Substitutions in a nanobody designed against an Rv2179c-like exoribonuclease domain

The target is a 3'-5' exoribonuclease Rv2179c-like domain-containing protein.

Target sequence: MKVFFDTEFTGLHKNTTLISIGLVAEDGRTFYAESTEYDKSQIDEWIQKNVLDNLLLNDKRPHYNNVDWDNVRMKDSLNQISIMLSQWLAKFEKVEMWSDCLAYDWVLFCDLFGHAFRIPKNVYYIPFDISTLFKVMGIDPNINREEYVGITGTKHNALHDALVIKACYEKIMSSL

Starting nanobody, numbered sequentially along the chain: EVQLVESGGGLVQAGGSLRLSCVASGIDYPLLLMAWYRQPPGNERDWVATIEVITTKYADSVKGRFTVSRDNAKNTLYLQMNSLEPEDTATYYCWDVLRDIWGQGTLVTVSS

Structure prediction before any mutation:
């Protein structure tokens, strides 16, 4: 099972903190969480405008798809996000994690579980990056992702970006 | 307020066709991840089809007979239903997965 993910965070440095995480599985199941615990002292005008203003969850409310619990929306502590994300990932036999320019995304994903060796056992320890896939396929790695997949007007949050990452992967693979 | 409204349901003879529409209003981003479900009389809600940005997927029971499509210029999701069978009789719902909202449904009755 391929899982496509993206994060939003408080800065481009090693002391960054997770604001939100969005995941879209290959079969279309989704997980989206906003942290209540990000470092507010790191928030500047740019993070407010480009990250916080694009968040999807205005208040704490029920965040479960009540058909089969396959689609999670939650705003909570990092510990609760870790528990719920572990349970959501456990629904799959094997997981490959895919992101876009993944360096911070992967570290922040692993940090939800406290340590890279404590990620769910069914998650492969090697993450994959669509920017590398673009380069290998001879496509400009800086291409506008929405234009490439023929879509406009996303809100550029972690959930929407994860879906765009998935769509990029699917379009690249369909061209083989 | 975001709303989904289905239309195009009705009574049709077996072997006939219908096209369902699901119109979204009050949305601030396009239709991205959408699904059709159906609820037969006295039964649970069943998955019919999902449309993503690139990929479409169908339940085995409708493959080759039903086609899902999307027109984001009109904020509309479609379900083209061909070769209808009495077992297709149900209330059909559209679901916006990212927004987690459902339409009110449209009734399709297929007579033998």
């Amino acid at each position: 099972m391929k899982v496509f993910f993206d994060t939003e965070f408080t800065g481009l440095h090693k002391n960054t903190t997770l604001i939100s995480i969005g995941l879209v599985a290959e079969d279309g199941r989704t997980f989206y969480a906003e942290s209540t615990e990000y470092d507010k002292s790191q928030i500047d005008e740019w993070i407010q405008k480009n990250v916080l203003d694009n968040l999807l969850l205005n208040d704490k409310r029920p965040h479960y798809n009540n058909v089969d619990w396959d689609n999670v929306r939650m705003k909570d502590s990092l510990n609760q996000i870790s528990i719920m994300l572990s349970q959501w990932l456990a629904k799959f036999e094997k997981v490959e994690m895919w992101s876009d320019c993944l360096a911070y995304d992967w570290v922040l994903f692993c940090d939800l579980f406290g340590h890279a060796f404590r990620i769910p056992k069914n998650v492969y320890y090697i993450p994959f990056d669509i920017s590398t896939l673009f380069k290998v396929m001879g496509i400009d790695p800086n291409i506008n992702r929405e234009e490439y997949v023929g879509i406009t007007g996303t809100k550029h949050n972690a959930l929407h970006d994860a879906l765009v990452i998935k769509a990029c992967y699917e379009k690249i693979m369909s061209s083989l | 307020e975001v709303q989904l409204v289905e239309s195009g349901g009705g009574l049709v003879q077996a072997g006939g066709s219908l096209r369902l529409s699901c119109v979204a209003s009050g949305i601030d981003y396009p239709l991205l991840l959408m699904a059709w479900y159906r609820q037969p009389p006295g039964n649970e809600r069943d998955w019919v089809a999902t449309i993503e940005v690139i990929t479409t997927k169908y339940a085995d029971s409708v493959k080759g007979r039903f086609t899902v499509s999307r027109d984001n210029a009109k904020n509309t999701l479609y379900l083209q239903m061909n070769s209808l069978e009495p077992e297709d009789t149900a209330t059909y719902y559209c679901w916006d997965v990212l927004r987690d909202i459902w339409g009110q449904g449209t009734l399709v009755t297929v007579s033998s």

All structures and effects on binding described here are computed predictions rather than measurements.

The first design changes P to A at position 30 of the binder, in CDR1, where the proline rests against target G153. Predicted binding is diminished, so the starting nanobody remains the incumbent. The alanine lies against target T154 instead, while binder Y29 loses target H160 and binder K57 picks up target D27. The proline ring may help hold the loop in shape.

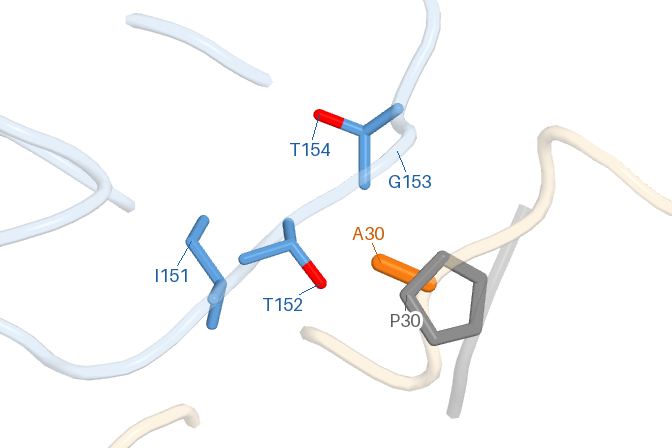
P to A at position 30, with the old side chain gray, the new one orange and target I151, T152, G153 and T154 blue. Only one of the repeated predictions is pictured each time, with dashes for its possible hydrogen bonds; the text counts only contacts that most of the models share.

Next come D to Y at position 28 and Y to N at position 29. The aspartate forms a salt bridge with target K155, and the tyrosine lies against target K155 and H160. With both substitutions in place, the binder is expected to bind far worse. It has no reliable placement on the target, and although losing the charge pair is a plausible cause, the two changes cannot be separated.

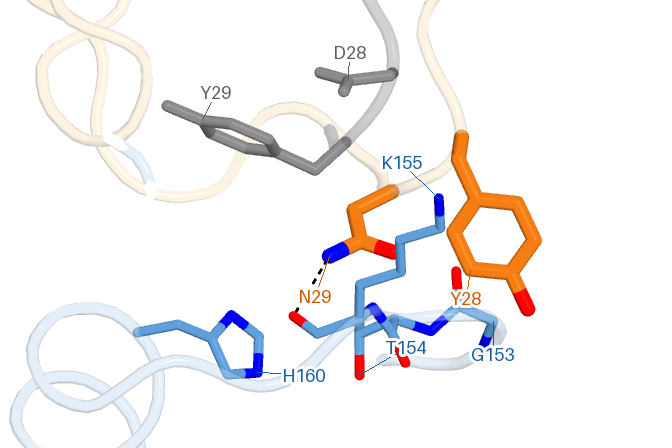
D to Y at position 28 and Y to N at position 29, near target K155 and H160.

Also in CDR1, L to R at position 32 replaces a leucine that sits against target I151 and T154. The modelled interaction loses much of its strength against the incumbent, and no dependable complex emerges. A long, charged side chain probably fits poorly against the hydrophobic I151.

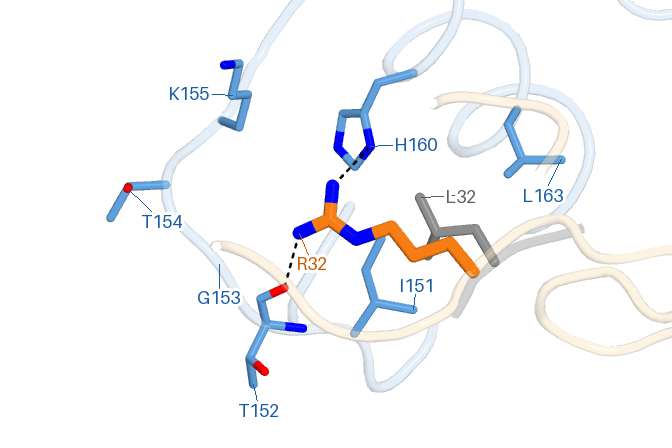
L to R at position 32, with target I151, T154, H160 and L163.

In CDR3, W to P at position 95 removes an indole that leans on target N65. The prediction is a large loss in affinity, with the binding geometry left uncertain. Proline gives up both the broad ring and a backbone NH, so it may disturb the base of the loop as well as the contact.

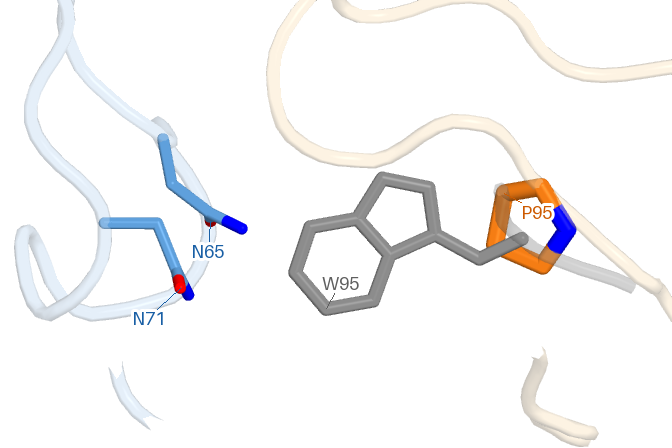
W to P at position 95, overlaid on the incumbent's pose beside target N65 and N71.

The following design makes L to D at position 98, a CDR3 leucine in contact with target L159. Computed binding is sharply diminished, and the nanobody cannot be placed with confidence. The likely cost is stripping water from a carboxylate to set it against a nonpolar side chain.

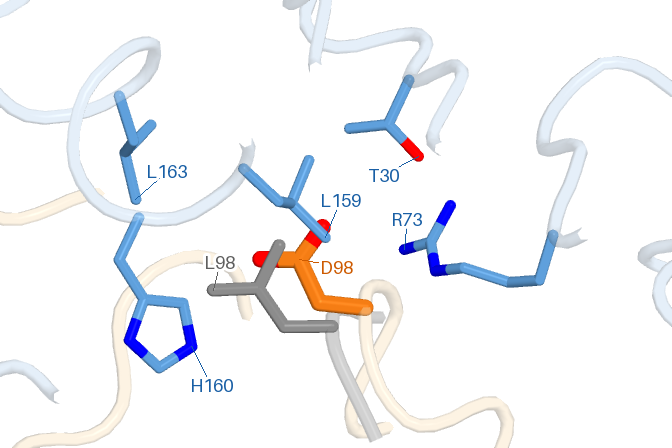
L to D at position 98, overlaid on the incumbent's pose near target L159, H160 and L163.

L to I at position 33 alters a CDR1 residue that only grazes target G28, T30 and L163. With isoleucine there, the binder is predicted to bind far worse and has no well-defined pose. Such light contacts do not explain so large an effect, though branching next to the backbone could upset local packing.

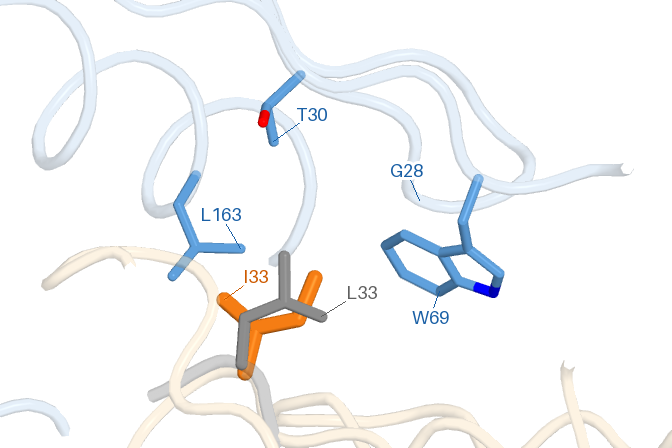
L to I at position 33, with target G28, T30, W69 and L163.

L to V at position 32 returns to the leucine lying on target I151 and T154. The predicted interaction is much weaker than the incumbent's, with no trustworthy contacts to inspect. Since valine and arginine both fare badly, the site seems to need leucine's reach and shape as well as its nonpolar character.

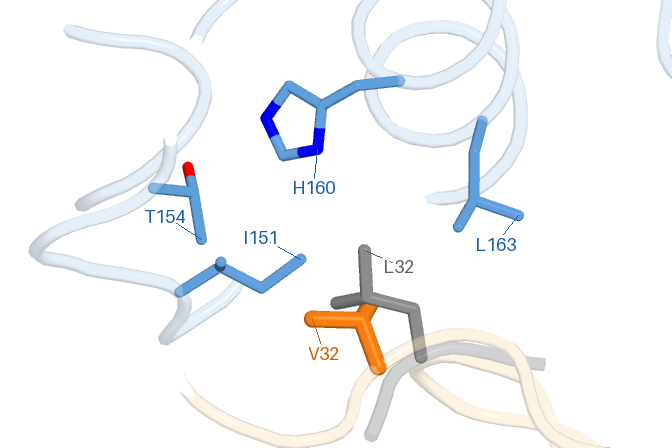
L to V at position 32, with target I151, T154, H160 and L163.

Another design pairs I to M at position 54, in CDR2, with L to H at position 98. The isoleucine touches target A167 and E170, and the leucine touches target L159. The result is a large loss in computed affinity and an unresolved binding mode. A polar imidazole may suit L159 poorly, but this design cannot assign the loss to either substitution.

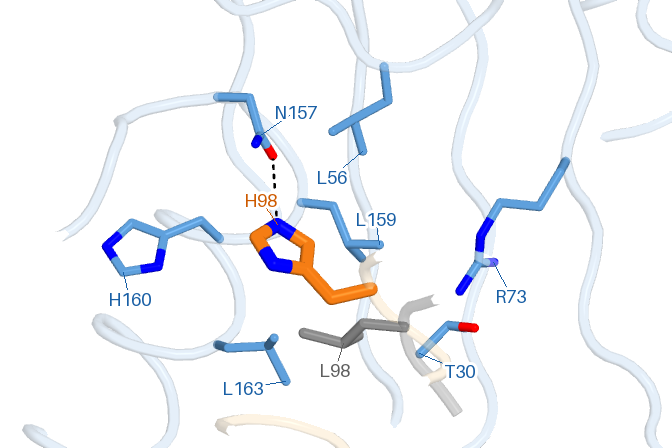
L to H at position 98, with target R73, L159, H160 and L163.

D to T at position 28 changes only the aspartate that pairs with target K155. Predicted binding is greatly diminished, and no convincing pose is found. Neutral threonine cannot make the salt bridge, which suggests that this charge pair helps position the starting nanobody.

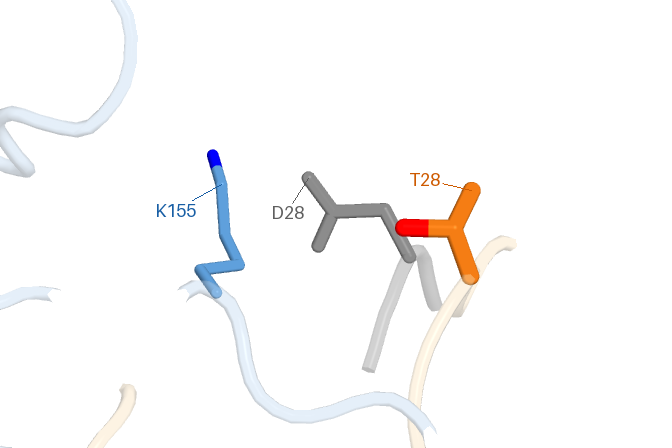
D to T at position 28, overlaid on the incumbent's pose beside target K155.

P to D at position 30 again replaces the proline next to target G153. With aspartate in place, the binder is expected to bind worse. The new residue meets target I151 and T152 and hydrogen bonds to both the side chain and backbone of T152. Binder L33, I54 and L98 also gain contacts, while binder Y29 leaves target K155 and H160. As with alanine, the loop appears to rearrange without its proline, and the added contacts do not seem to repay that.

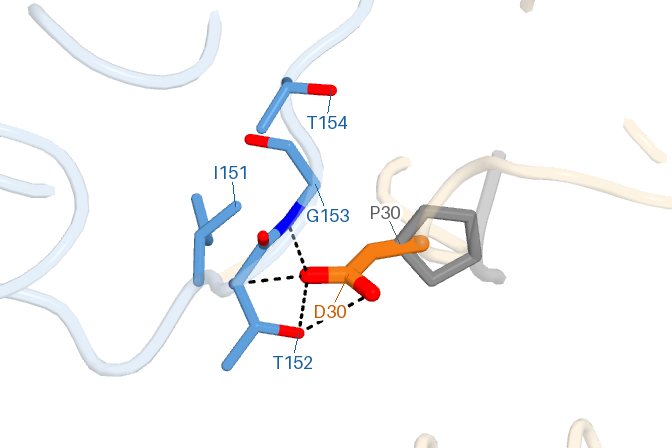
P to D at position 30, with target I151, T152, G153 and T154.

P to E at position 30 is then combined with V to T at position 97. The proline contacts target G153, and the valine's backbone hydrogen bonds to target R73. The modelled interaction falls far below the incumbent's, leaving the pose in doubt. Losing proline fits the earlier results, but the more polar threonine may also contribute.

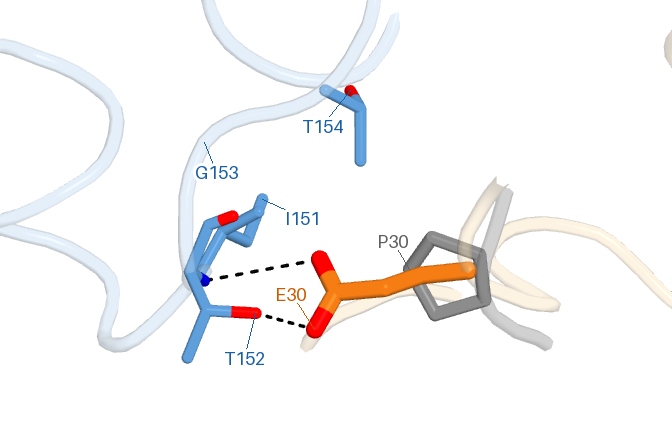
P to E at position 30, beside target I151 through T154.

The next design carries E to Y at position 52 and L to M at position 98. The glutamate forms a salt bridge with target K166 while lying near the like charge of target E170, and the leucine meets target L159. Predicted affinity drops steeply, with no reliable complex. Any relief of repulsion may be outweighed by losing the salt bridge, though the methionine's share is unknown.

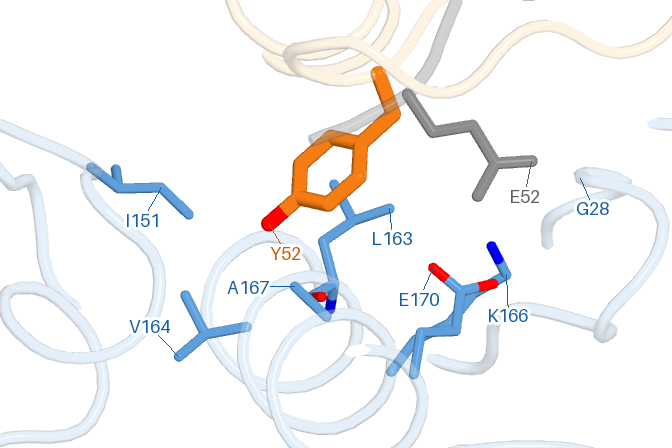
E to Y at position 52, with target L163, K166, A167 and E170.

Still on the starting sequence, L to M at position 33 comes with V to I at position 53. The leucine skims target G28, T30 and L163, and the valine sits among target V149, I151, L163 and A167. Predicted binding is enhanced, and this design becomes the incumbent. Methionine settles against the residues that leucine hardly reached, while isoleucine keeps valine's partners and adds target V164. Binder L98 gains target H160 and L163, binder Y29 hydrogen bonds to H160, and binder P30 leaves target G153. Fuller packing around L163 is the likely benefit, and the credit belongs to the pair.

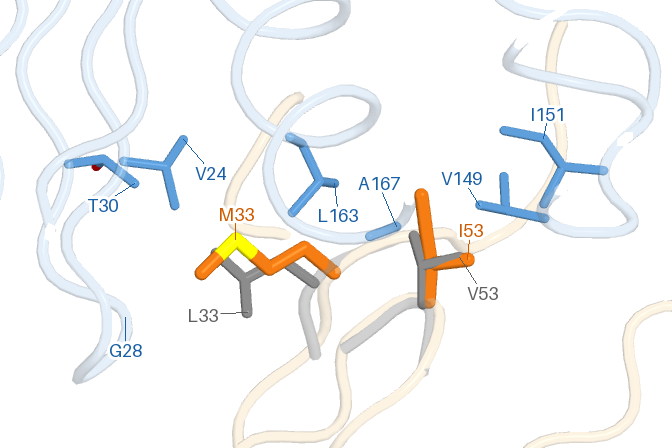
L to M at position 33 and V to I at position 53, with target G28, T30, V149, I151, L163 and A167.

On that background come I to M at position 54 and K to H at position 57. The isoleucine contacts target A167 and E170, while the lysine lies against target D27 and hydrogen bonds to the backbone of target E26. With these in place, the binder is predicted to bind better, and both are carried forward. Methionine extends its contacts to target K171, and histidine keeps D27 without the hydrogen bond. Binder D28, E52 and W95 gain packing against target K155, L163 and R73 respectively, although binder Y29 and T55 lose hydrogen bonds. Closer packing apparently outweighs those losses. The earlier setback involving M54 now points more toward its partner H98, though the backgrounds differ.

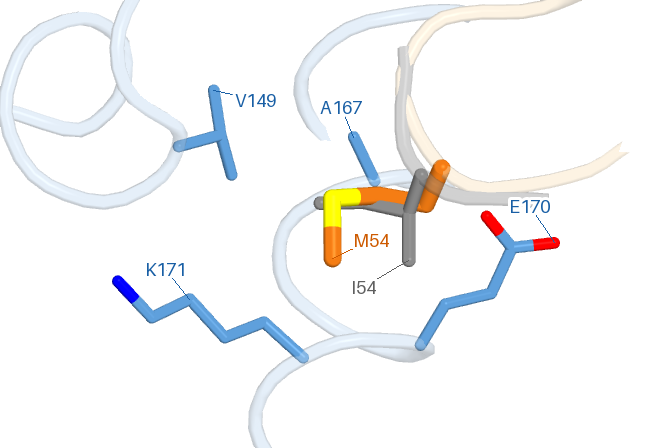
I to M at position 54, with target V149, A167, E170 and K171.

Nearby in CDR2, T to S at position 55 is paired with T to K at position 56. The first threonine touches target E170, and the second has no consistent partner. The predicted interaction keeps about the strength of the incumbent, which is retained. Serine hydrogen bonds to E170 and lysine finds no lasting contact. Such a bond may be worth little if water competes for it.

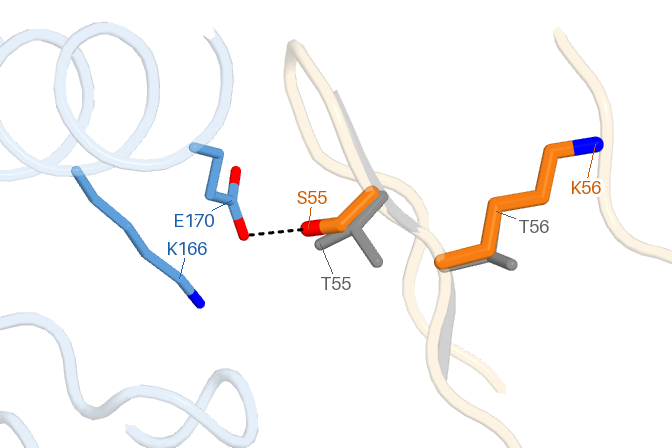
T to S at position 55 and T to K at position 56, near target K166 and E170.

In CDR3, R to L at position 99 replaces an arginine that only brushes target L56. The computed outcome is a large loss in affinity, without a credible pose. That faint contact does not account for it; perhaps the arginine supports the conformation of its own loop.

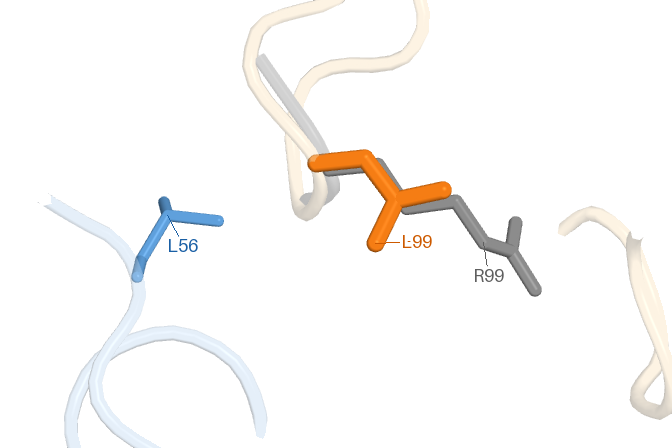
R to L at position 99, overlaid on the incumbent's pose beside target L56.

Y to S at position 29 removes a ring that now lies against target T154 and K155. Predicted binding is enhanced, and the serine is kept. It retains only T154, binder P30 gains that same residue, and binder framework residue Y37 reaches target N65, while binder D28 loses its packing against K155. A smaller side chain may let the nanobody seat itself a little differently.

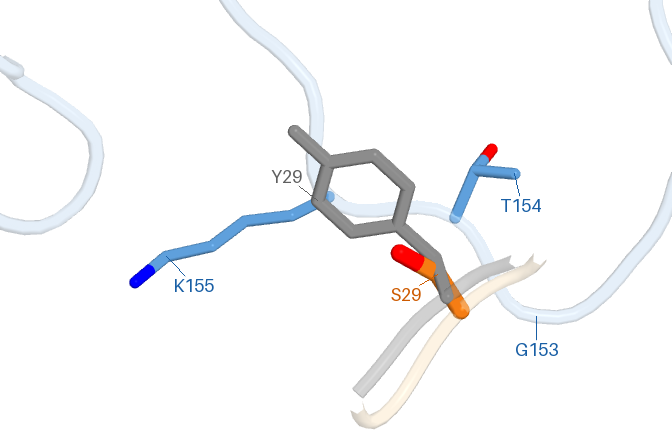
Y to S at position 29, with target G153, T154 and K155.

The best design therefore carries S29, M33, I53, M54 and H57. It is predicted to bind far better than the start, with a confidently modelled interface.

Final sequence: EVQLVESGGGLVQAGGSLRLSCVASGIDSPLLMMAWYRQPPGNERDWVATIEIMTTHYADSVKGRFTVSRDNAKNTLYLQMNSLEPEDTATYYCWDVLRDIWGQGTLVTVSS

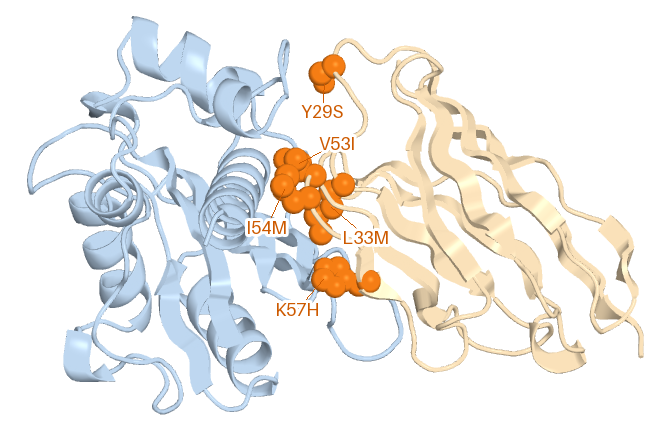
The final complex, with the target pale blue, the binder pale orange and side chains that differ from the start as orange spheres.

For this target, the predictions favor well-fitted nonpolar side chains along the helical surface from L159 to K171 and the adjoining V149 and I151. On the binder, that means leucine at 32 and 98, isoleucine at 53 and flexible methionines at 33 and 54, bearing in mind that the gains at 33, 53, 54 and 57 came in pairs. Around this core, binder E52 pairs with target K166, binder H57 meets target D27, and binder Y37, W95, D100 and the V97 backbone engage the target patch of N65, N71 and R73.

In the binder's loops, the predictions also favor a small serine at 29, proline at 30 and arginine at 99. Aspartate at 28 is worth keeping, although its salt bridge is not evident in the final complex. They disfavor charge or shortening at 32, isoleucine at 33, proline at 95 and acidic or probably other polar residues at 98. Extra hydrogen bonds from positions 30 and 55 bring no predicted gain, so shape and packing look like the better guide.